The target was a tetratricopeptide repeat protein from Paenibacillus.

Target sequence: MLRKDYLLSMMEELTSAVASVLGLRRENKHVEALKQLDELLNKQFRLRSDLLRRLPPEQIIELFRMGPGMEADELQQVARILEEEAVIYMETSRLDEGIRILMKSLHLYLYSDLNGATRDLQVLPERIACIVKLLHEYELSPETSKLLAVHYERENRLDQAADVWFGLAWEQPELRSEAETFYSQLLDKTDAELERGGISRQEIIEGLSEITQLHERK

Starting minibinder sequence: MTEEELEAVLRELVEAARRGDEEEMERILSALSAEDRAGLYIVAFYAEGPDDAAFRAMDAIRKIQRRKDPKAYRRLMVVLPEFKRQKLQ

Folding the sequences together gives this model.
């Protein structure tokens, strides 16, 4: 089977499973829905949902690197399976577990998109935006936040990327140098580029000064 | 402004966002002080079950606050982590 045909076959199975899971959710058959998602995960990747729930996202990514090359498209499919599981947990009053799974799904979506995942298979940018909204009240890990900042930068949302880096520098002393680097590179852009990205040069200068003061105290 | 007054302004803002009325959103938000815009954002942030219009309203508040008072905006962003739910166990 050619690589493209393999990917399309996997996406067809995922689409079919998602449709079946939606039907089961409407009938309140949540255990059966979770079982189908676990079975798909095992069939396509030889993985189990309980293992993925225990692993940090970096370790999940490593599992795919240990095979014959990492596949960004495979990771976005794992992210979709986890997203569907998270919604089921949220529907069954297991909100905290659902939120943790959703954070992991977001991390995998962001990582896969930044590493060449095919955006059209699932309208990947829309899935990312939806999950970010669902998680708006929750604090993301520093690792996921860094991926989100890169995502915002690629979307030319420089204001939101800067907000993420400012928050990281405030809370995480070991990330202050990276935040300074991000802010400093923005100063290399023209005023027109900054305006299109939603942030002024003056705000960048002031924000960088505050981050530098935090860093010098350490 | 009281929380009840801010909730009323939020409802008006969200309705304007639902209609796509950018000029009305600008008028509503520009009439507020920096302090009241920050309070409005916090009320919107904790509103139950926000839809797309509510998120567009939150975006509008951030953009205007950032433009009119960047220092107040950064102060707001630093305080928000204290109000977010802690990392889940």
């Amino acid at each position: 089977m050619l690589r493209k045909d393999y990917l399309l076959s996997m996406m067809e199975e995922l689409t079919s499973a998602v449709a079946s899971v939606l039907g089961l959710r409407r009938e309140n058959k949540h255990v059966e829905a979770l079982k189908q998602l676990d079975e798909l995960l095992n069939k396509q990747f030889r993985l189990r949902s309980d293992l993925l729930r225990r692993l940090p996202p970096e370790q999940i990514i490593e599992l795919f690197r240990m095979g014959p090359g990492m596949e960004a498209d495979e990771l976005q499919q794992v992210a979709r399976i986890l997203e569907e599981e998270a919604v089921i947990y949220m529907e069954t009053s297991r909100l905290d577990e659902g939120i943790r799974i959703l954070m992991k799904s977001l991390h995998l979506y962001l990582y896969s998109d930044l590493n060449g995942a095919t955006r059209d298979l699932q309208v990947l940018p829309e899935r990312i935006a939806c999950i970010v909204k669902l998680l708006h009240e929750y604090e993301l890990s520093p690792e996921t936040s860094k991926l989100l900042a890169v995502h915002y930068e690629r979307e030319n949302r420089l204001d939101q990327a800067a907000d993420v880096w400012f928050g990281l520098a405030w809370e995480q002393p070991e990330l202050r140098s990276e935040a300074e680097t991000f802010y400093s590179q923005l100063l290399d852009k023209t005023d027109a580029e900054l305006e299109r990205g939603g942030i002024s040069r003056q705000e960048i200068i002031e924000g960088l000064s505050e981050i530098t003061q935090l860093h010098e105290r350490k | 402004m009281t929380e009840e007054e801010l909730e009323a302004v939020l409802r008006e803002l969200v309705e304007a966002a639902r209609r796509g009325d950018e000029e009305e959103m600008e008028r509503i938000l520009s009439a507020l002080s920096a302090e009241d815009r920050a309070g409005l954002y916090i009320v919107a942030f904790y509103a139950e079950g926000p839809d797309d219009a509510a998120f567009r309203a939150m975006d509008a508040i951030r953009k205007i606050q950032r433009r009119k008072d960047p220092k107040a905006y950064r102060r707001l962003m630093v305080v928000l982590p204290e109000f977010k739910r802690q990392k889940l166990q």

All structures and binding effects described here were predicted by computation, and none was measured in a laboratory.

The first mutant had glutamate in place of Phe55, which lay in the binder's fourth helix and rested against the target's Lys133 and His136. The edit was predicted to weaken binding, so the starting design remained the running best. Glu55 still touched Lys133 but not His136, and the binder's Phe45 also lost that histidine. An aromatic ring probably covered His136 better than a charged side chain could.

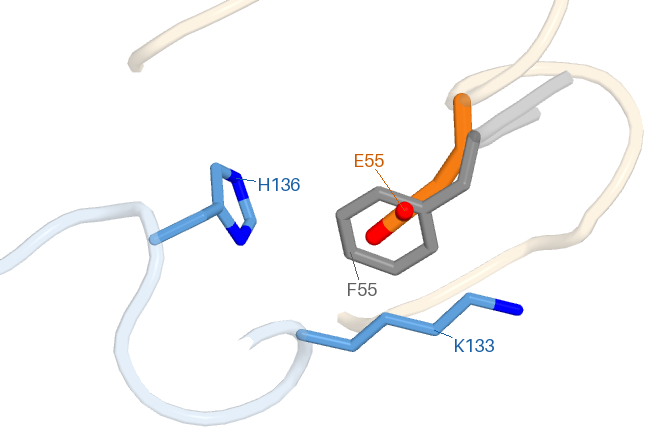
Glutamate (orange) in place of Phe55 (gray), with the target's Lys133 and His136 in blue. In every panel, a dashed line is a polar contact in that particular model; the text follows the consensus of the predictions, so the two can differ.

Next came tyrosine in place of Asp52 and arginine in place of Tyr73. Asp52 had formed a salt bridge with the target's Lys133, while Tyr73, in the fifth helix, had hydrogen-bonded to the target's Asp163. Together the edits were predicted to weaken binding greatly. The mutant could not be placed reliably on the target, so no contacts were available to explain the loss or assign it to either edit.

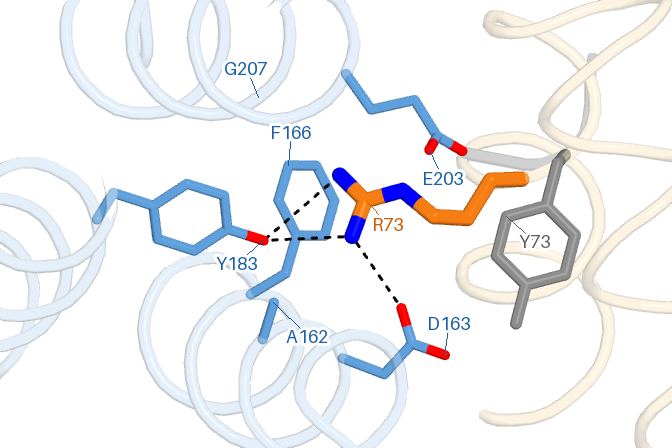
Arginine in place of Tyr73, shown with target residues including Asp163, Phe166 and Glu203.

Valine in place of Phe45 was paired with arginine in place of Val79. From the third helix, Phe45 had leaned on the target's His136 and Glu137; Val79, in the fifth, had no stable partner. This pair was predicted to strengthen binding greatly, and the mutant became the running best. Val45 touched Glu137 and made a backbone hydrogen bond to His136, while Arg79 found no lasting contact. The binder's Tyr46, Met58 and Arg75 newly reached the target's Glu137, His136 and Trp170, respectively, although its Arg85 lost polar bonds to the target's Glu137 and Tyr138. A smaller residue at 45 may have let its neighbors settle closer, and added positive charge may have suited the acidic site, but neither edit was tested alone.

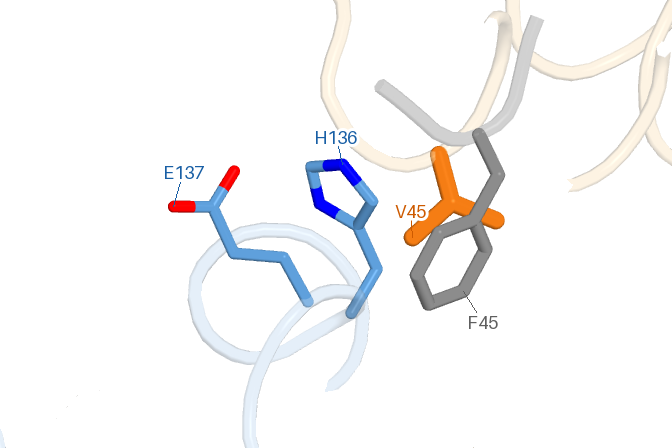
Valine in place of Phe45, beside the target's His136 and Glu137.

On that background, lysine was tried in place of Arg66. This fourth-helix arginine had formed salt bridges with the target's Asp163 and Glu203 and a hydrogen bond to the backbone of its Asp159. The swap was predicted to weaken binding and was dropped. Lys66 paired with Asp159 and Glu203 and bonded to the backbone of the target's Gly198, but lost Asp163. Charge alone seemed insufficient, perhaps because arginine's broad guanidinium group could span partners that a single amine could not.

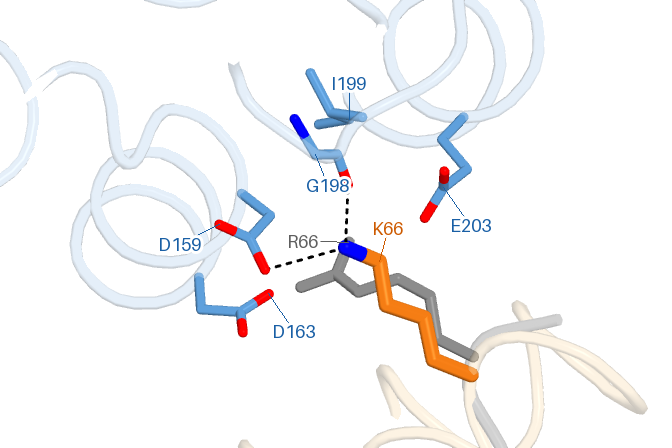
Lysine in place of Arg66, with the target's Asp159, Asp163, Gly198, Ile199 and Glu203.

Another mutant carried aspartate in place of Phe55, the ring lying against the target's Lys133 and His136. A large weakening of binding was predicted. Asp55 gained a salt bridge to Lys133, but the binder's Asp52 lost its own, and binder positions 50, 55 and 58 all lost touch with His136. As with glutamate, an acid appeared to be a poor substitute for nonpolar packing around the histidine.

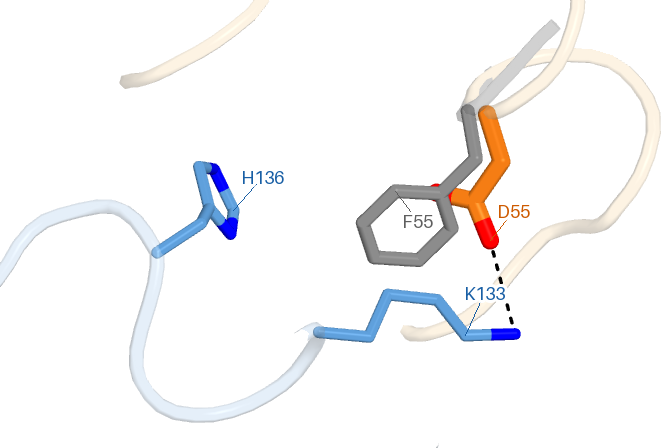
Aspartate in place of Phe55, with the target's Lys133 and His136.

Serine in place of Ala54 altered a fourth-helix position that had no regular contact with the target. Predicted binding was essentially unchanged, and alanine was kept. The serine found no partner either, which probably explained the tolerance, although the binder's Pro50 slipped away from the target's His136.

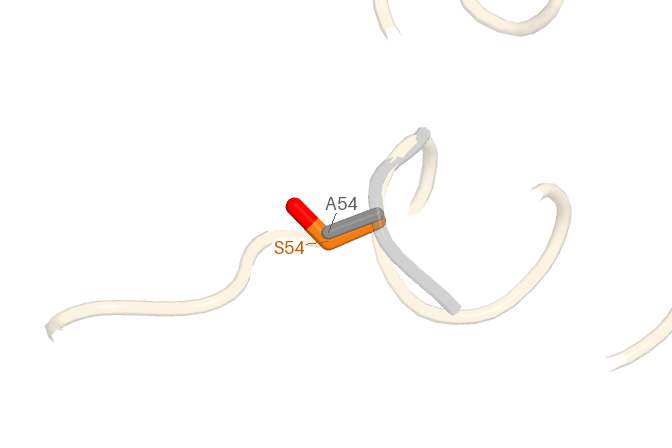
Serine in place of Ala54, with no target residue near enough to draw.

The following mutant combined leucine in place of Val45 with arginine in place of Pro81. Val45 had engaged the target's His136 and Glu137, and Pro81, in the fifth helix, had touched its Glu139. The combination was predicted to leave binding about the same and was not adopted. Arg81 formed a salt bridge with Glu139 and reached the target's Gly167. Leu45 lay against His136 without the backbone hydrogen bond, and the binder's Tyr46 lost Glu137. Gains and losses may have canceled.

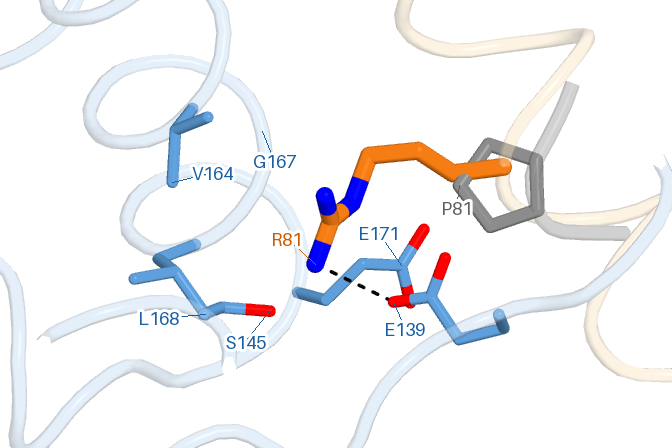
Arginine in place of Pro81, with target residues including Glu139, Gly167 and Glu171.

Methionine in place of Arg74 came with alanine in place of Leu88. Arg74, in the fifth helix, had lain against the target's Phe166 and formed salt bridges with its Glu206 and Glu210. Leu88, in the binder's tail, had touched the target's Asp96, Ile99 and Tyr138. These edits were predicted to weaken binding sharply. Met74 stayed against Phe166 but could form neither salt bridge, and Ala88 had no persistent contact. Lost charge pairing, lost nonpolar surface or both could have been responsible.

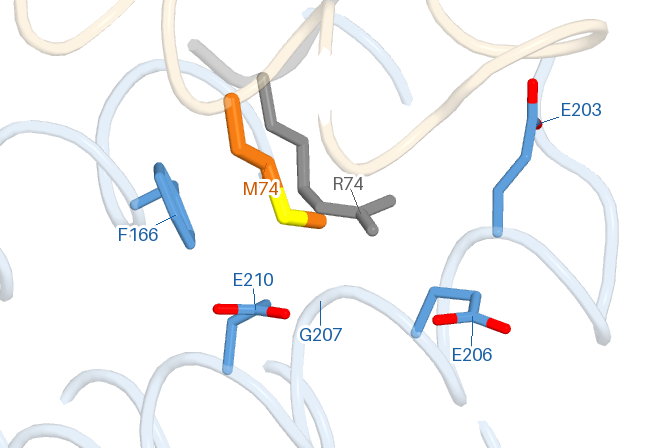
Methionine in place of Arg74, with the target's Phe166, Glu203, Glu206, Gly207 and Glu210.

Tryptophan in place of Asp52 was then tested with tyrosine in place of Arg66. The aspartate had paired with the target's Lys133, and the arginine with its Asp163 and Glu203. Binding was predicted to be much weaker, and no dependable model of the complex emerged. Removing a positive charge from that acidic patch was a plausible cause, though its effect could not be separated from the tryptophan's.

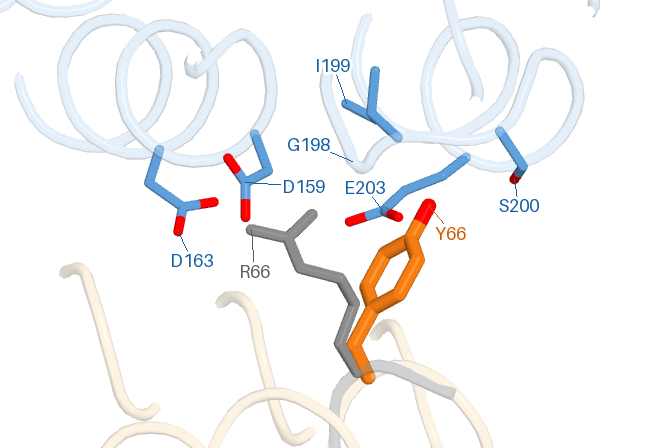
Tyrosine in place of Arg66, overlaid on the earlier design's pose, with target residues including Asp159, Asp163 and Glu203.

Leucine in place of Met77 changed a fifth-helix residue that had made no consistent contact with the target. The edit was predicted to strengthen binding and entered the running best. Leu77 sat against the target's Asp163. Elsewhere, the binder's Arg85 gained a salt bridge to the target's Glu171, while its Arg75 left the target's Trp170. Leucine, branched and less flexible than methionine, may have filled this space more steadily.

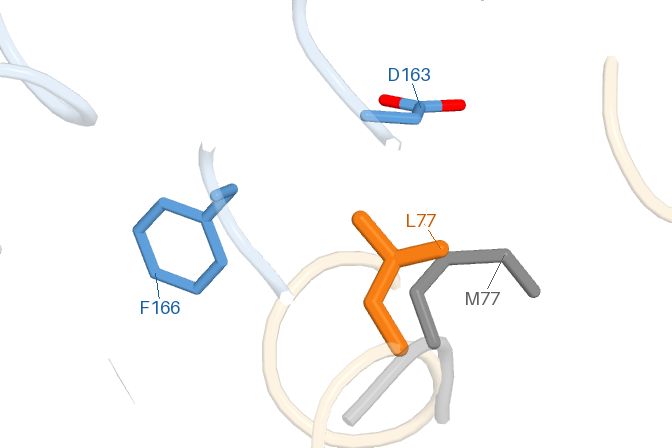
Leucine in place of Met77, with the target's Asp163 and Phe166.

At the binder's C-terminus, arginine was put in place of Gln89, which had no stable partner in the running best. This made no appreciable difference to predicted binding, and glutamine stayed. Arg89 only grazed the target's Asp96 and Arg100, probably too loosely to matter.

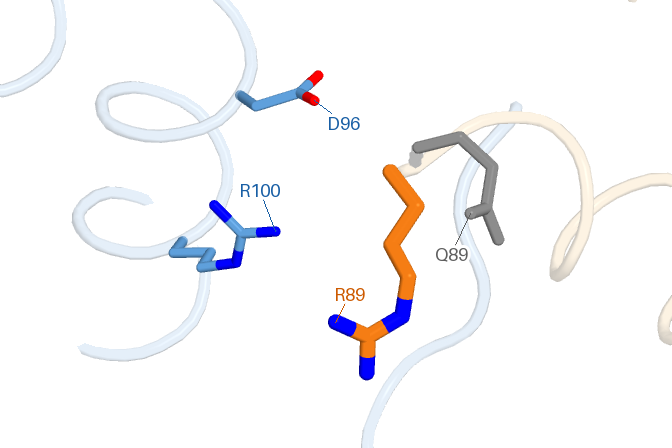
Arginine in place of Gln89, with the target's Asp96 and Arg100.

One mutant joined tryptophan in place of Val45 to glutamate in place of Arg74. Val45 had met the target loop at His136 and Glu137, and Arg74 had paired with the target's Glu206 and Glu210. The two edits were predicted to weaken binding severely, and the binder's position became too uncertain to read contacts from. Glu74 may have been repelled by the target's glutamates, and tryptophan may have crowded the loop.

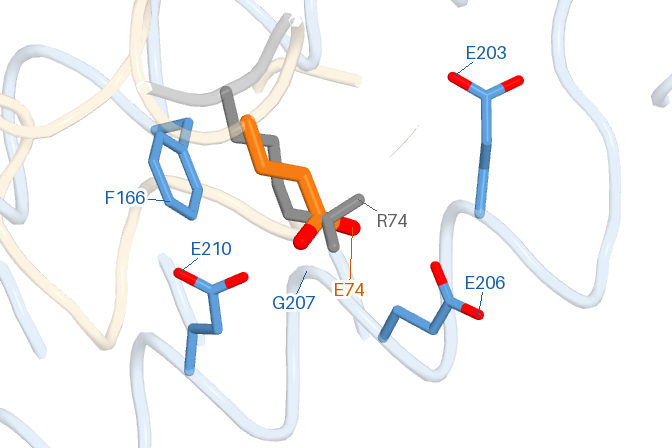
Glutamate in place of Arg74, overlaid on the earlier design's pose, with target residues including Phe166, Glu206 and Glu210.

Isoleucine in place of Arg66 was combined with arginine in place of Lys84. Arg66 had held the target's Asp159, Asp163 and Glu203. Lys84, in the fifth helix, had bonded to the backbone of the target's His136 and run along its Glu137, Tyr138 and Glu139. The prediction was for far weaker binding, with no trustworthy bound arrangement. That agreed with the earlier replacements of Arg66, although a cost from the bulkier Arg84 could not be excluded.

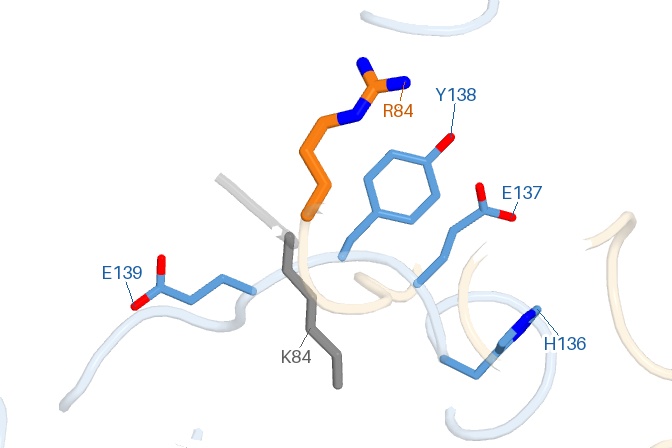
Arginine in place of Lys84, overlaid on the earlier design's pose, with the target's His136 through Glu139.

Methionine was next tried in place of Leu88, the tail residue touching the target's Asp96, Ile99 and Tyr138. Binding was predicted to hold about level, and leucine was retained. Met88 kept only Tyr138, suggesting that the other two contacts added little as long as a sizable nonpolar side chain reached the tyrosine.

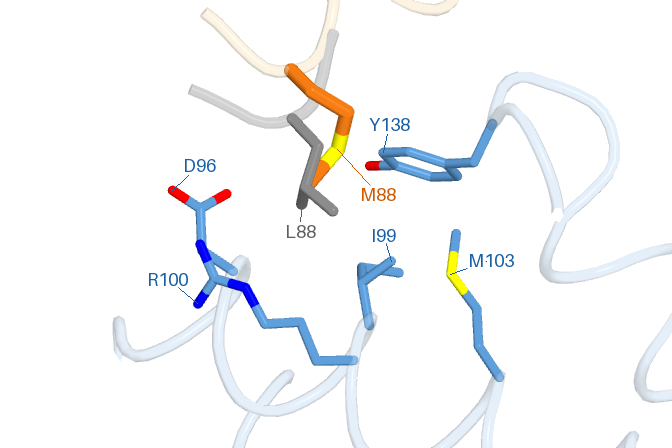
Methionine in place of Leu88, with the target's Asp96, Ile99, Arg100, Met103 and Tyr138.

In the same region, alanine in place of Lys87 accompanied glutamate in place of Leu88. Both original residues had touched the target's Tyr138, and Lys87 had also formed a salt bridge with its Glu137. The pair was predicted to weaken binding and was set aside. Neither new residue held on to the target, and the binder's Lys84 gained a salt bridge to Glu137 while losing its hydrogen bond to the target's His136. The lost positive charge and the lost packing on Tyr138 may each have contributed.

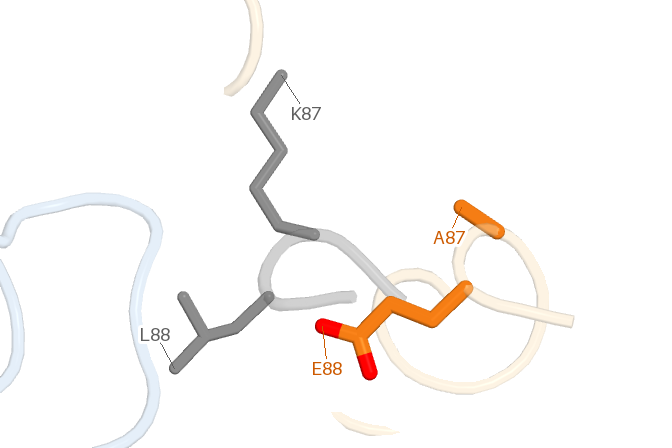
Alanine in place of Lys87 and glutamate in place of Leu88, with the old binder overlaid on the new pose and no target residue near enough to draw.

Phenylalanine in place of Tyr46 was tested with histidine in place of Tyr73. Tyr46, in the third helix, had rested on the target's Glu137, and Tyr73 had touched and hydrogen-bonded to its Asp163. The edits were predicted to strengthen binding, and both passed into the running best. Each new residue kept its predecessor's contacts, and the binder's Leu77 now also reached the target's Phe166. The smaller histidine may have made room for that packing, but the contacts did not reveal which edit mattered.

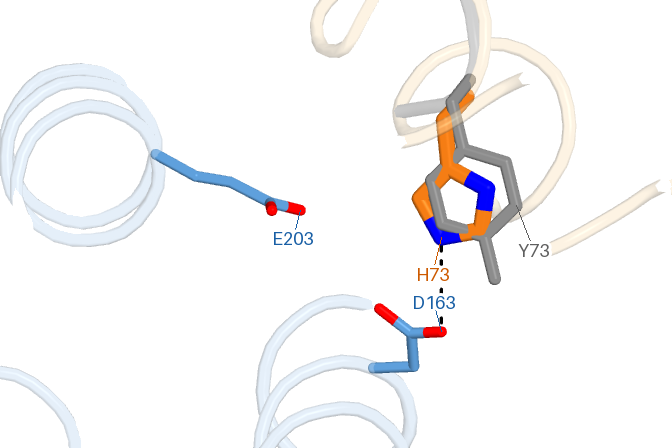
Histidine in place of Tyr73, with the target's Asp163 and Glu203.

Tyrosine in place of Phe55 came together with glutamate in place of Arg66. Phe55 had covered the target's Lys133 and His136, while Arg66 had sat among its Asp159, Asp163 and Glu203. This mutant was predicted to weaken binding greatly and was discarded. It yielded no reliable placement on the target. Repulsion between Glu66 and the three acids was a likely reason, and the effect of tyrosine's added hydroxyl remained unknown.

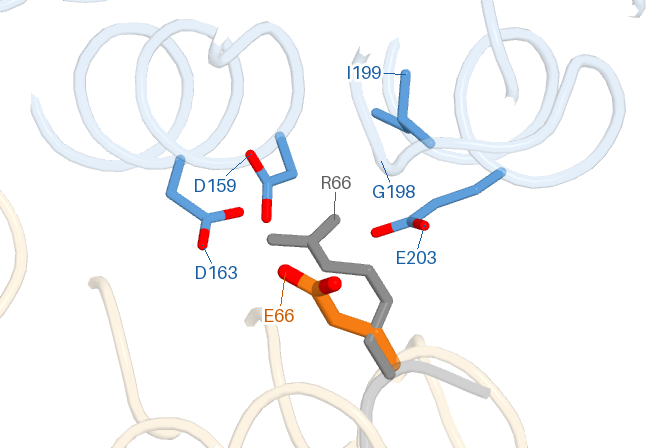
Glutamate in place of Arg66, overlaid on the earlier design's pose, with target residues including Asp159, Asp163 and Glu203.

The best design overall carried valine in place of Phe45, phenylalanine in place of Tyr46, histidine in place of Tyr73, leucine in place of Met77 and arginine in place of Val79. It was predicted to bind far more strongly than the start, and its interface was modeled with confidence.

Final sequence: MTEEELEAVLRELVEAARRGDEEEMERILSALSAEDRAGLYIVAVFAEGPDDAAFRAMDAIRKIQRRKDPKAHRRLLVRLPEFKRQKLQ

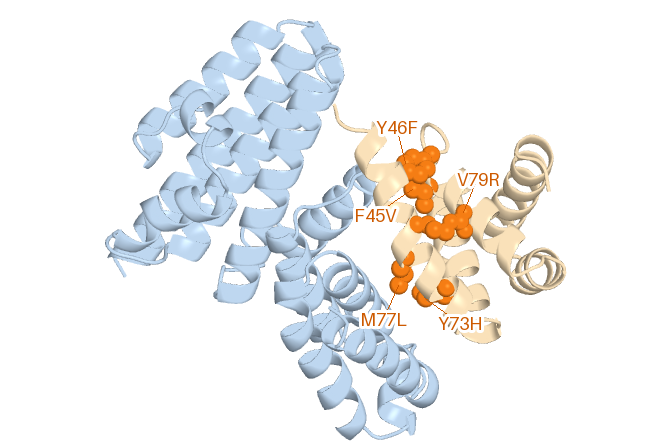
The final complex, with the target in pale blue, the binder in pale orange and side chains that differ from the start as orange spheres.

Against this target, the predictions favored positive side chains facing the acidic patches. The clearest case was the binder's Arg66, among the target's Asp159, Asp163 and Glu203, where even lysine fell short. Arg74 also appeared to be preferred opposite the target's Glu206 and Glu210, though it was changed only in paired edits. Nearby, the favored binder had leucine at 77, against the target's Asp163 and Phe166, and a hydrogen-bonding ring at 73.

Along the target loop from His136 to Glu139, the predictions favored close, largely nonpolar packing: phenylalanine at binder position 55, a modest aliphatic residue at 45, an aromatic ring at 46, and leucine or methionine at 88. The binder's Lys84, Arg85 and Lys87 supplied complementary charge beside that loop's glutamates. Edits at binder positions 54 and 89 offered no predicted gain. The predictions argued against replacing Arg66 or putting an acid at 55 and, less certainly because those edits came in pairs, against a large aromatic residue at 45 or 52, loss of the positive charge at 74 or 87, and a tiny or acidic residue at 88.